Target, bacterioferritin from Sporomusa: MKGNPQLIETLNSLLADELSAINQYIVHSEMCANWGYDKLHNRFEQRAISEMKHAEKLIARILFLEGTPIVSKLKEIHIGSDIPKQLEYDHAAEEGAIAAYNAAIKLAGDVNDFATREILEEILNDEDRHIDGIEELQDQISHMTLPIFLTTQVE

Starting design, a 66-residue minibinder: SERARIRAVFERVYREAKELAGGDTLASGLVDGHHRLFDEMETPPGMRMVLTLLRQVKAKIAAANQ

The site on the target is mostly helical. Its nonpolar residues include Leu19, Ile22, Ile26, Ile49, Met52, Ile59 and Leu63, and among them lie the polar Asn34 and the charged Glu30, Glu45, Lys53 and Glu56. A loop adds Val71, Ser72 and Leu74. The binder meets this surface with its second and third helices and the loop between them.

Every structure and every verdict on binding here comes from computation, not experiment. Each variant is built on the working design, meaning the best so far, and is judged against it.

Problem: In terms of predicted binding, is the G33A variant an improvement or a regression over the starting design?

Solution: An improvement. Gly33, in the binder's second helix, only grazes the target's Ile26, Glu30 and Glu45, whereas alanine rests its methyl group against Glu30. Alanine also favors a helix more than glycine does, so both packing and a steadier backbone may contribute. This variant becomes the working design.

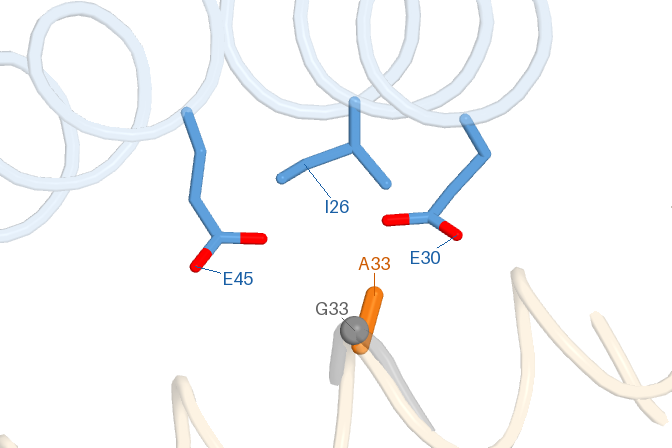
G33A beside target Ile26, Glu30 and Glu45, with the old side chain in gray, the new one in orange and the target's residues in blue. Dashes in these pictures mark polar contacts in a single prediction; some don't hold up in repeat predictions, and the text doesn't count them.

Problem: Is the R36F variant predicted to bind the target more strongly?

Solution: No, it appears to bind far more weakly. Arg36, in the binder's second helix, forms salt bridges with the target's Glu30 and Glu45. With phenylalanine there, the binder cannot be placed reliably on the target. An uncharged ring probably makes a poor partner for this acidic patch, and Arg36 stays.

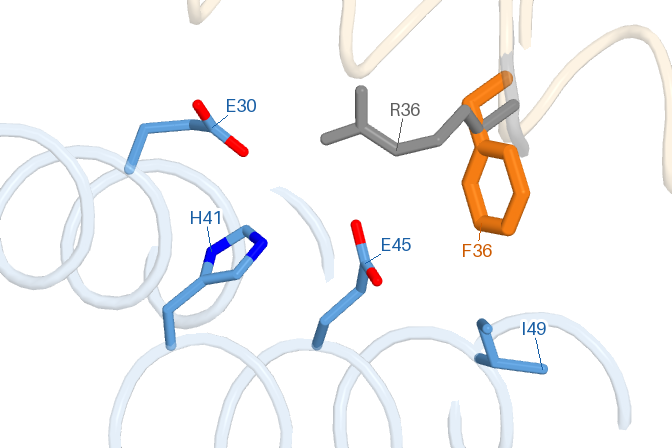
R36F with target Glu30, His41, Glu45 and Ile49.

Problem: What does T43H do to the modelled interaction with the target?

Solution: It loosens it greatly. The binder's loop residue Thr43 lies against target Glu56 and hydrogen-bonds to it through both backbone and side chain. Histidine finds no lasting contact. The binder's Glu42 also loses its backbone hydrogen bond to Glu56, and its Glu40 comes away from target Ile49. The larger ring seems to disturb the whole loop, so threonine is kept.

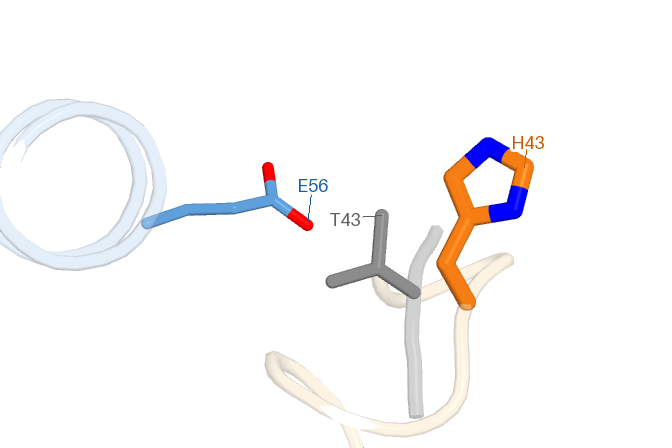
T43H with target Glu56.

Problem: For computed binding, is the L30I variant a step forward or back from the working design?

Solution: A step forward. Leu30, in the binder's second helix, touches the target's Ile26, Val27 and Glu30, while isoleucine keeps only Glu30. The two side chains are equal in size and differ in where they branch, but the contacts do not explain the gain. Ile30 joins Ala33 in the working design.

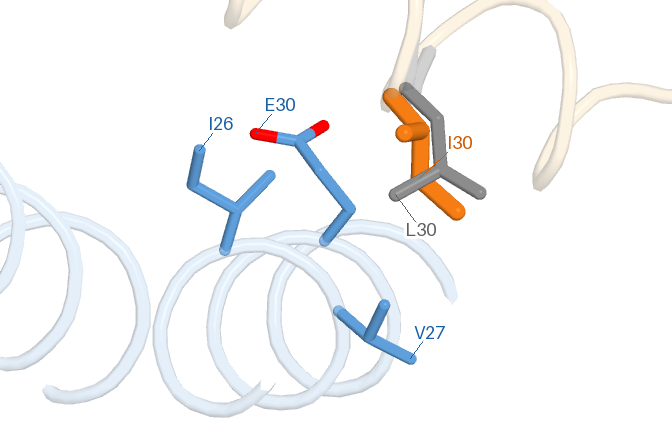
L30I with target Ile26, Val27 and Glu30.

Problem: Should we expect the I30T variant to bind more strongly?

Solution: No, it is predicted to bind more weakly. The binder's Ile30 leans on target Glu30, but threonine only brushes that residue and Ile26. Threonine branches as isoleucine does, yet is shorter and carries a hydroxyl, so the likely cost is lost nonpolar surface. Ile30 remains.

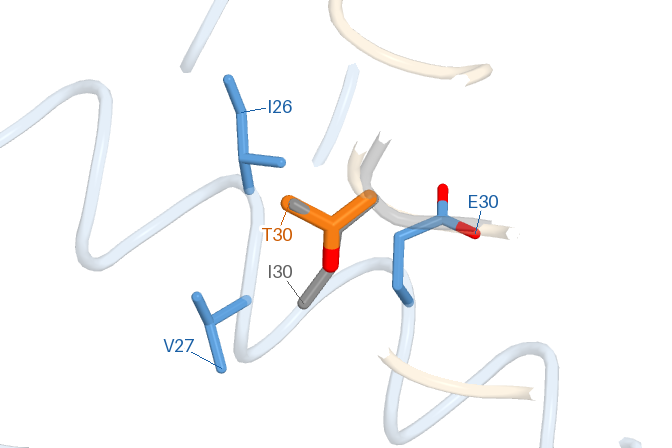
I30T with target Ile26, Val27 and Glu30.

Problem: What does I30V do to the predicted interaction?

Solution: Nothing notable; the interaction holds. Valine keeps the contact with target Glu30 and also meets Ile26. It has nearly the shape of threonine, with a methyl in place of the hydroxyl, which suggests that threonine's trouble is polarity more than size. The working design keeps Ile30.

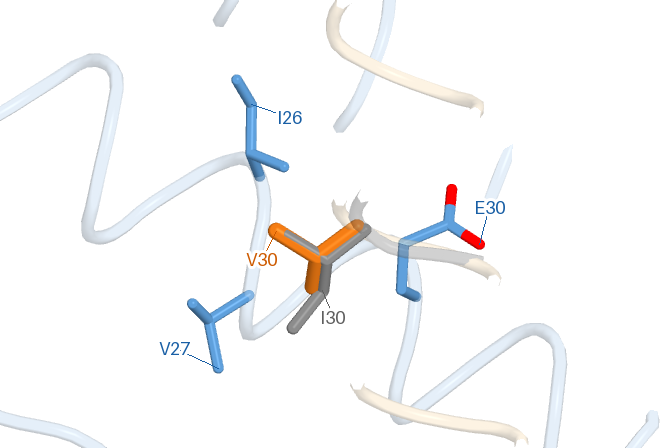
I30V with target Ile26, Val27 and Glu30.

Problem: In predicted binding, is the Q56L variant an improvement or a regression?

Solution: Neither; it performs on par. Gln56, in the binder's third helix, hydrogen-bonds to the backbone of target Ser72 and rests against Leu74. Leucine cannot make that bond and hardly reaches either residue. These contacts apparently add little, perhaps because water can satisfy the same backbone group. The change is not carried forward.

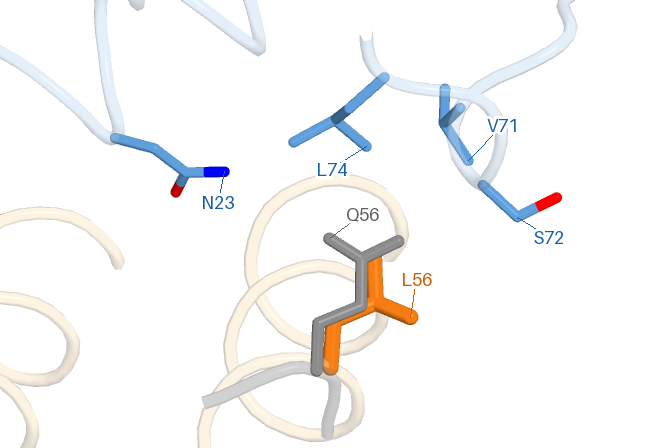
Q56L with target Asn23, Val71, Ser72 and Leu74.

Problem: Is the M49Y variant predicted to hold the target more tightly?

Solution: No, it appears to bind more weakly. Met49, in the binder's third helix, nestles among the target's Leu19, Met52, Ala55, Ile59 and Val71. Tyrosine keeps these neighbors, adds Leu15 and hydrogen-bonds to the backbone of Leu15 and Leu19. Elsewhere the binder's Arg36 and Met41 gain packing, while its Thr52 leaves target Val71.

A longer set of contacts therefore need not mean a better design. Possibly flexible methionine fits this nonpolar pocket with less strain than a rigid, polar-tipped ring. Met49 stays.

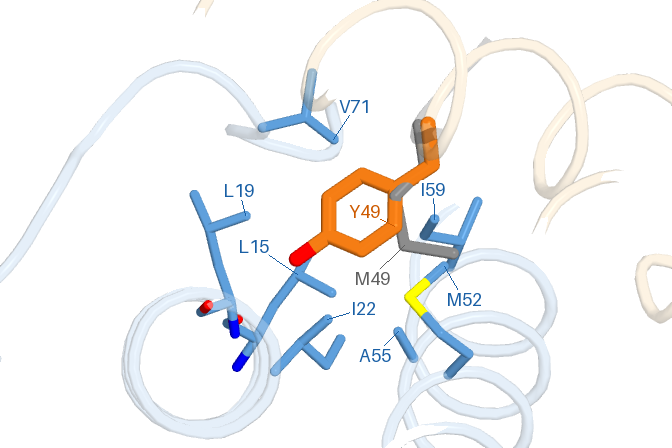
M49Y with target Leu15, Leu19, Ile22, Met52, Ala55, Ile59 and Val71.

Problem: How does P45L affect the computed interaction?

Solution: It loosens it. Pro45, early in the binder's third helix, sits against target Leu63, and leucine reaches Ile59 as well. However, the binder's Glu42 and Thr43 lose their backbone hydrogen bonds to target Glu56, and its Glu40 loses a salt bridge to target Lys53. Proline's constrained backbone may hold the preceding loop in position, and it is retained.

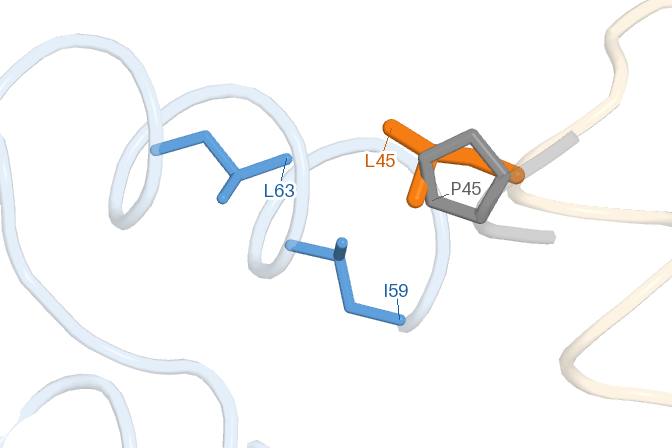
P45L with target Ile59 and Leu63.

Problem: Does the R36K variant improve on the working design's predicted binding, or fall behind it?

Solution: Neither; the two are about level. Arginine pairs with the target's Glu30 and Glu45, whereas lysine pairs with and lies along Glu45 alone. Packing shifts elsewhere, with gains at the binder's Ile30, Met41 and Met49 and losses at its Ala33 and His34. Set beside phenylalanine, this suggests that positive charge matters more than which side chain supplies it. Arg36 is kept.

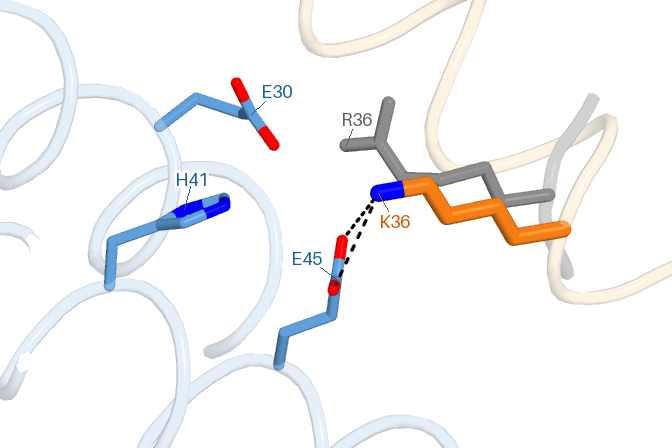
R36K with target Glu30, His41 and Glu45.

Problem: Is the L37G variant expected to bind the target more strongly?

Solution: Yes, the prediction is for far stronger binding. Leu37, in the binder's second helix, presses on the target's Ile26, Ile49 and Met52, while glycine only skims the last two. The binder's Ile30 and Ala33 now reach target Ile26, and its Arg36 settles against target Glu45. In exchange, Ala33 leaves target Glu30 and binder Val50 leaves target Met52.

Trading an interface leucine for glycine usually costs both packing and helix stability. Here the bulky side chain may be propping the surfaces apart, so that its neighbors sit better without it. Gly37 enters the working design.

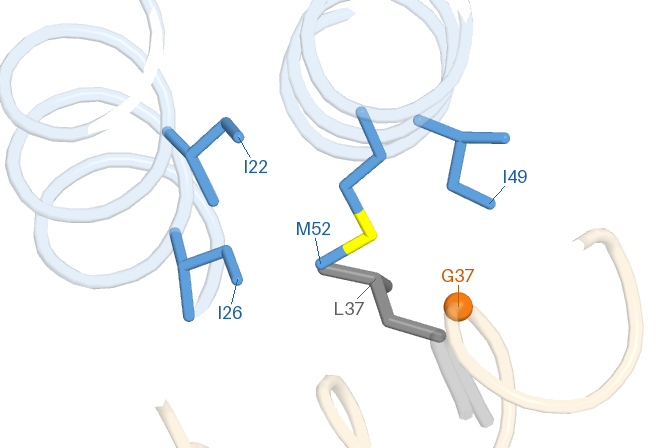
L37G with target Ile22, Ile26, Ile49 and Met52.

Problem: With Gly37 now in the binder, what does T43H do to the modelled interaction?

Solution: It again loosens it greatly. Histidine gives up threonine's hydrogen bonds to target Glu56 and scarcely meets that residue, and the binder shifts on the target. Its Ile30 and Leu53 pick up target Val27 and Asn23, but its Arg36, Pro45 and Met49 lose packing against target Glu45, Leu63 and Met52, respectively. The same outcome in two backgrounds points to the threonine's bonds as an anchor, and Thr43 stays.

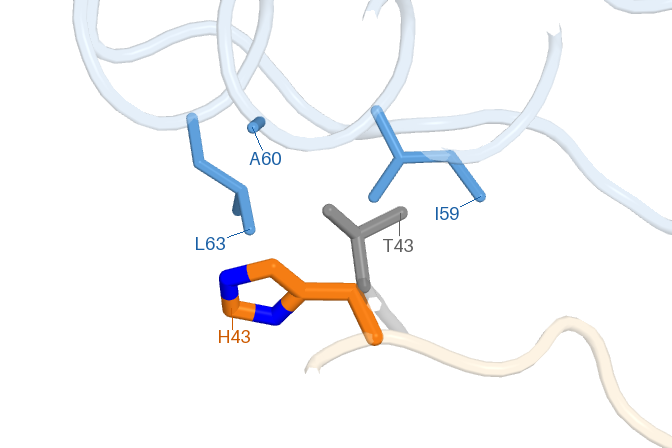
T43H with target Ile59, Ala60 and Leu63, the old binder laid onto the new pose.

Problem: In terms of computed binding, is the G29E variant a gain or a loss?

Solution: A loss. Gly29, in the binder's second helix, makes only glancing contact with target Glu30. Glutamate lies against that residue and brings negative charges close together, while the binder's Ala33 moves from target Ile26 back to Glu30. Repulsion probably outweighs the added packing, and Gly29 remains.

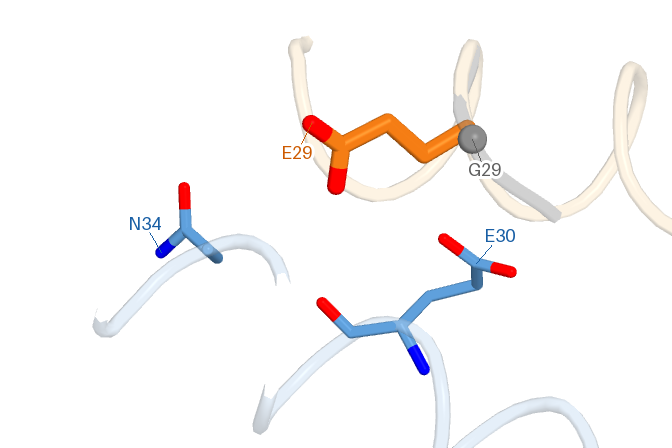
G29E with target Glu30 and Asn34.

Problem: Is stronger binding predicted for the M41G variant?

Solution: No, it appears to bind much more weakly. Met41, in the binder's loop, stretches across the target's Met52, Lys53 and Glu56. With glycine, no dependable arrangement of the complex emerges. The change removes a long nonpolar side chain and frees the loop's backbone, and either could be responsible. Met41 is retained.

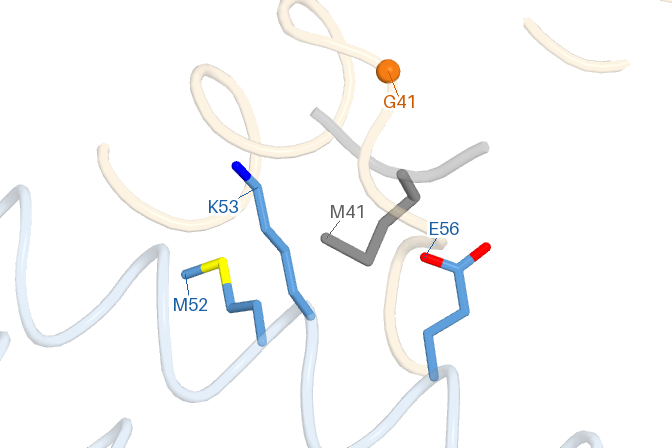
M41G with target Met52, Lys53 and Glu56.

Problem: What effect does T25E have on the predicted interaction?

Solution: It loosens it severely. Thr25, in the binder's second helix, hydrogen-bonds to target Asn34, and glutamate leaves the binder's placement uncertain. The longer side chain may not fit that bond, and its charge may be unwelcome near target Glu30, though there is no trustworthy structure to show either. Thr25 stays.

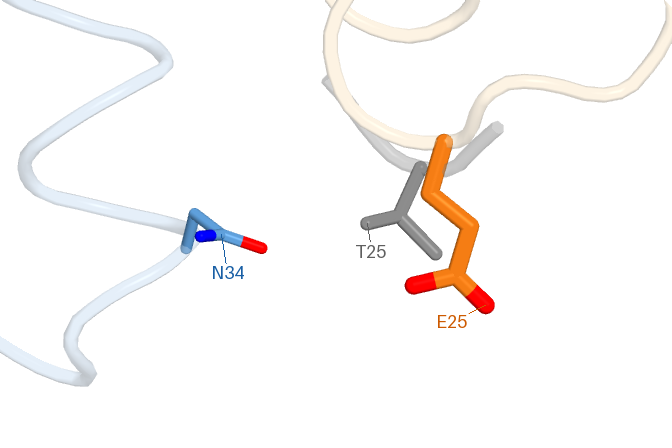
T25E with target Asn34.

Problem: For predicted binding, is the E40Q variant an improvement or a regression over the working design?

Solution: Neither; it performs on par. Glu40, at the end of the binder's second helix, rests on target Ile49 and forms a salt bridge with target Lys53. Glutamine, similar in shape but neutral, keeps only the Ile49 contact, so the bridge seems to contribute little. The working design keeps Glu40.

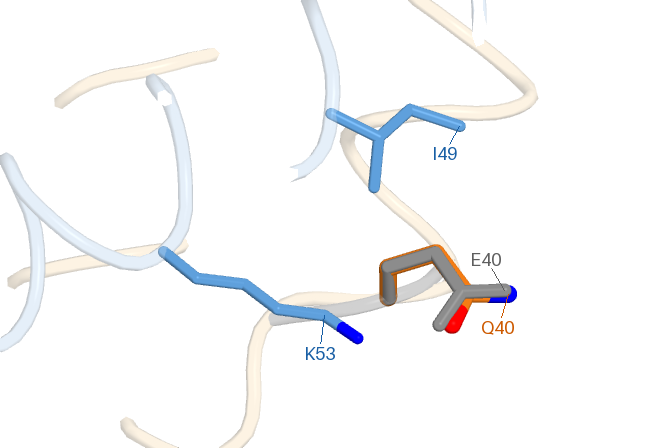
E40Q with target Ile49 and Lys53.

The best design overall carries G33A, L30I and L37G. It is predicted to bind far better than the start, and its interface is modelled with confidence.

Final design: SERARIRAVFERVYREAKELAGGDTLASGIVDAHHRGFDEMETPPGMRMVLTLLRQVKAKIAAANQ

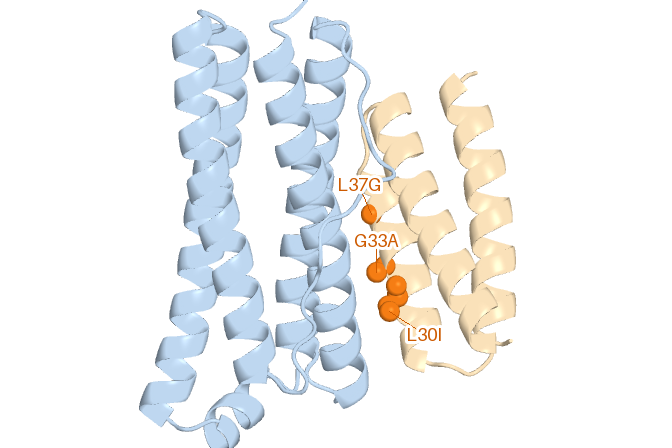
The whole final complex, with the target in pale blue, the binder in pale orange and the side chains that differ from the start as orange spheres.

What, then, does this target want from a binder? Along the binder's second helix, the predictions favor threonine at 25 to bond with target Asn34, and a positive side chain at 36, arginine or lysine, facing the acidic patch of target Glu30 and Glu45. Around target Ile26 they favor compact residues: isoleucine or valine at 30, alanine over glycine at 33, and glycine over leucine at 37.

In the binder's loop, they favor Met41 lying across target Met52, Lys53 and Glu56, and Thr43 hydrogen-bonding to that glutamate along with the backbone of binder Glu42. In the third helix, they favor proline at 45 against target Leu63 and flexible, nonpolar methionine at 49 in the pocket around target Leu19 and Ile59. The binder's positions 40 and 56 look more forgiving, since each can give up a polar contact at little predicted cost.

The predictions argue against glutamate at binder positions 25 and 29, polar threonine at 30, glycine at 41, leucine at 45, and the aromatic rings tried at 36, 43 and 49. Above all, they favor keeping the loop seated on target Glu56 and a positive charge beside target Glu45 over adding bulk for extra contacts.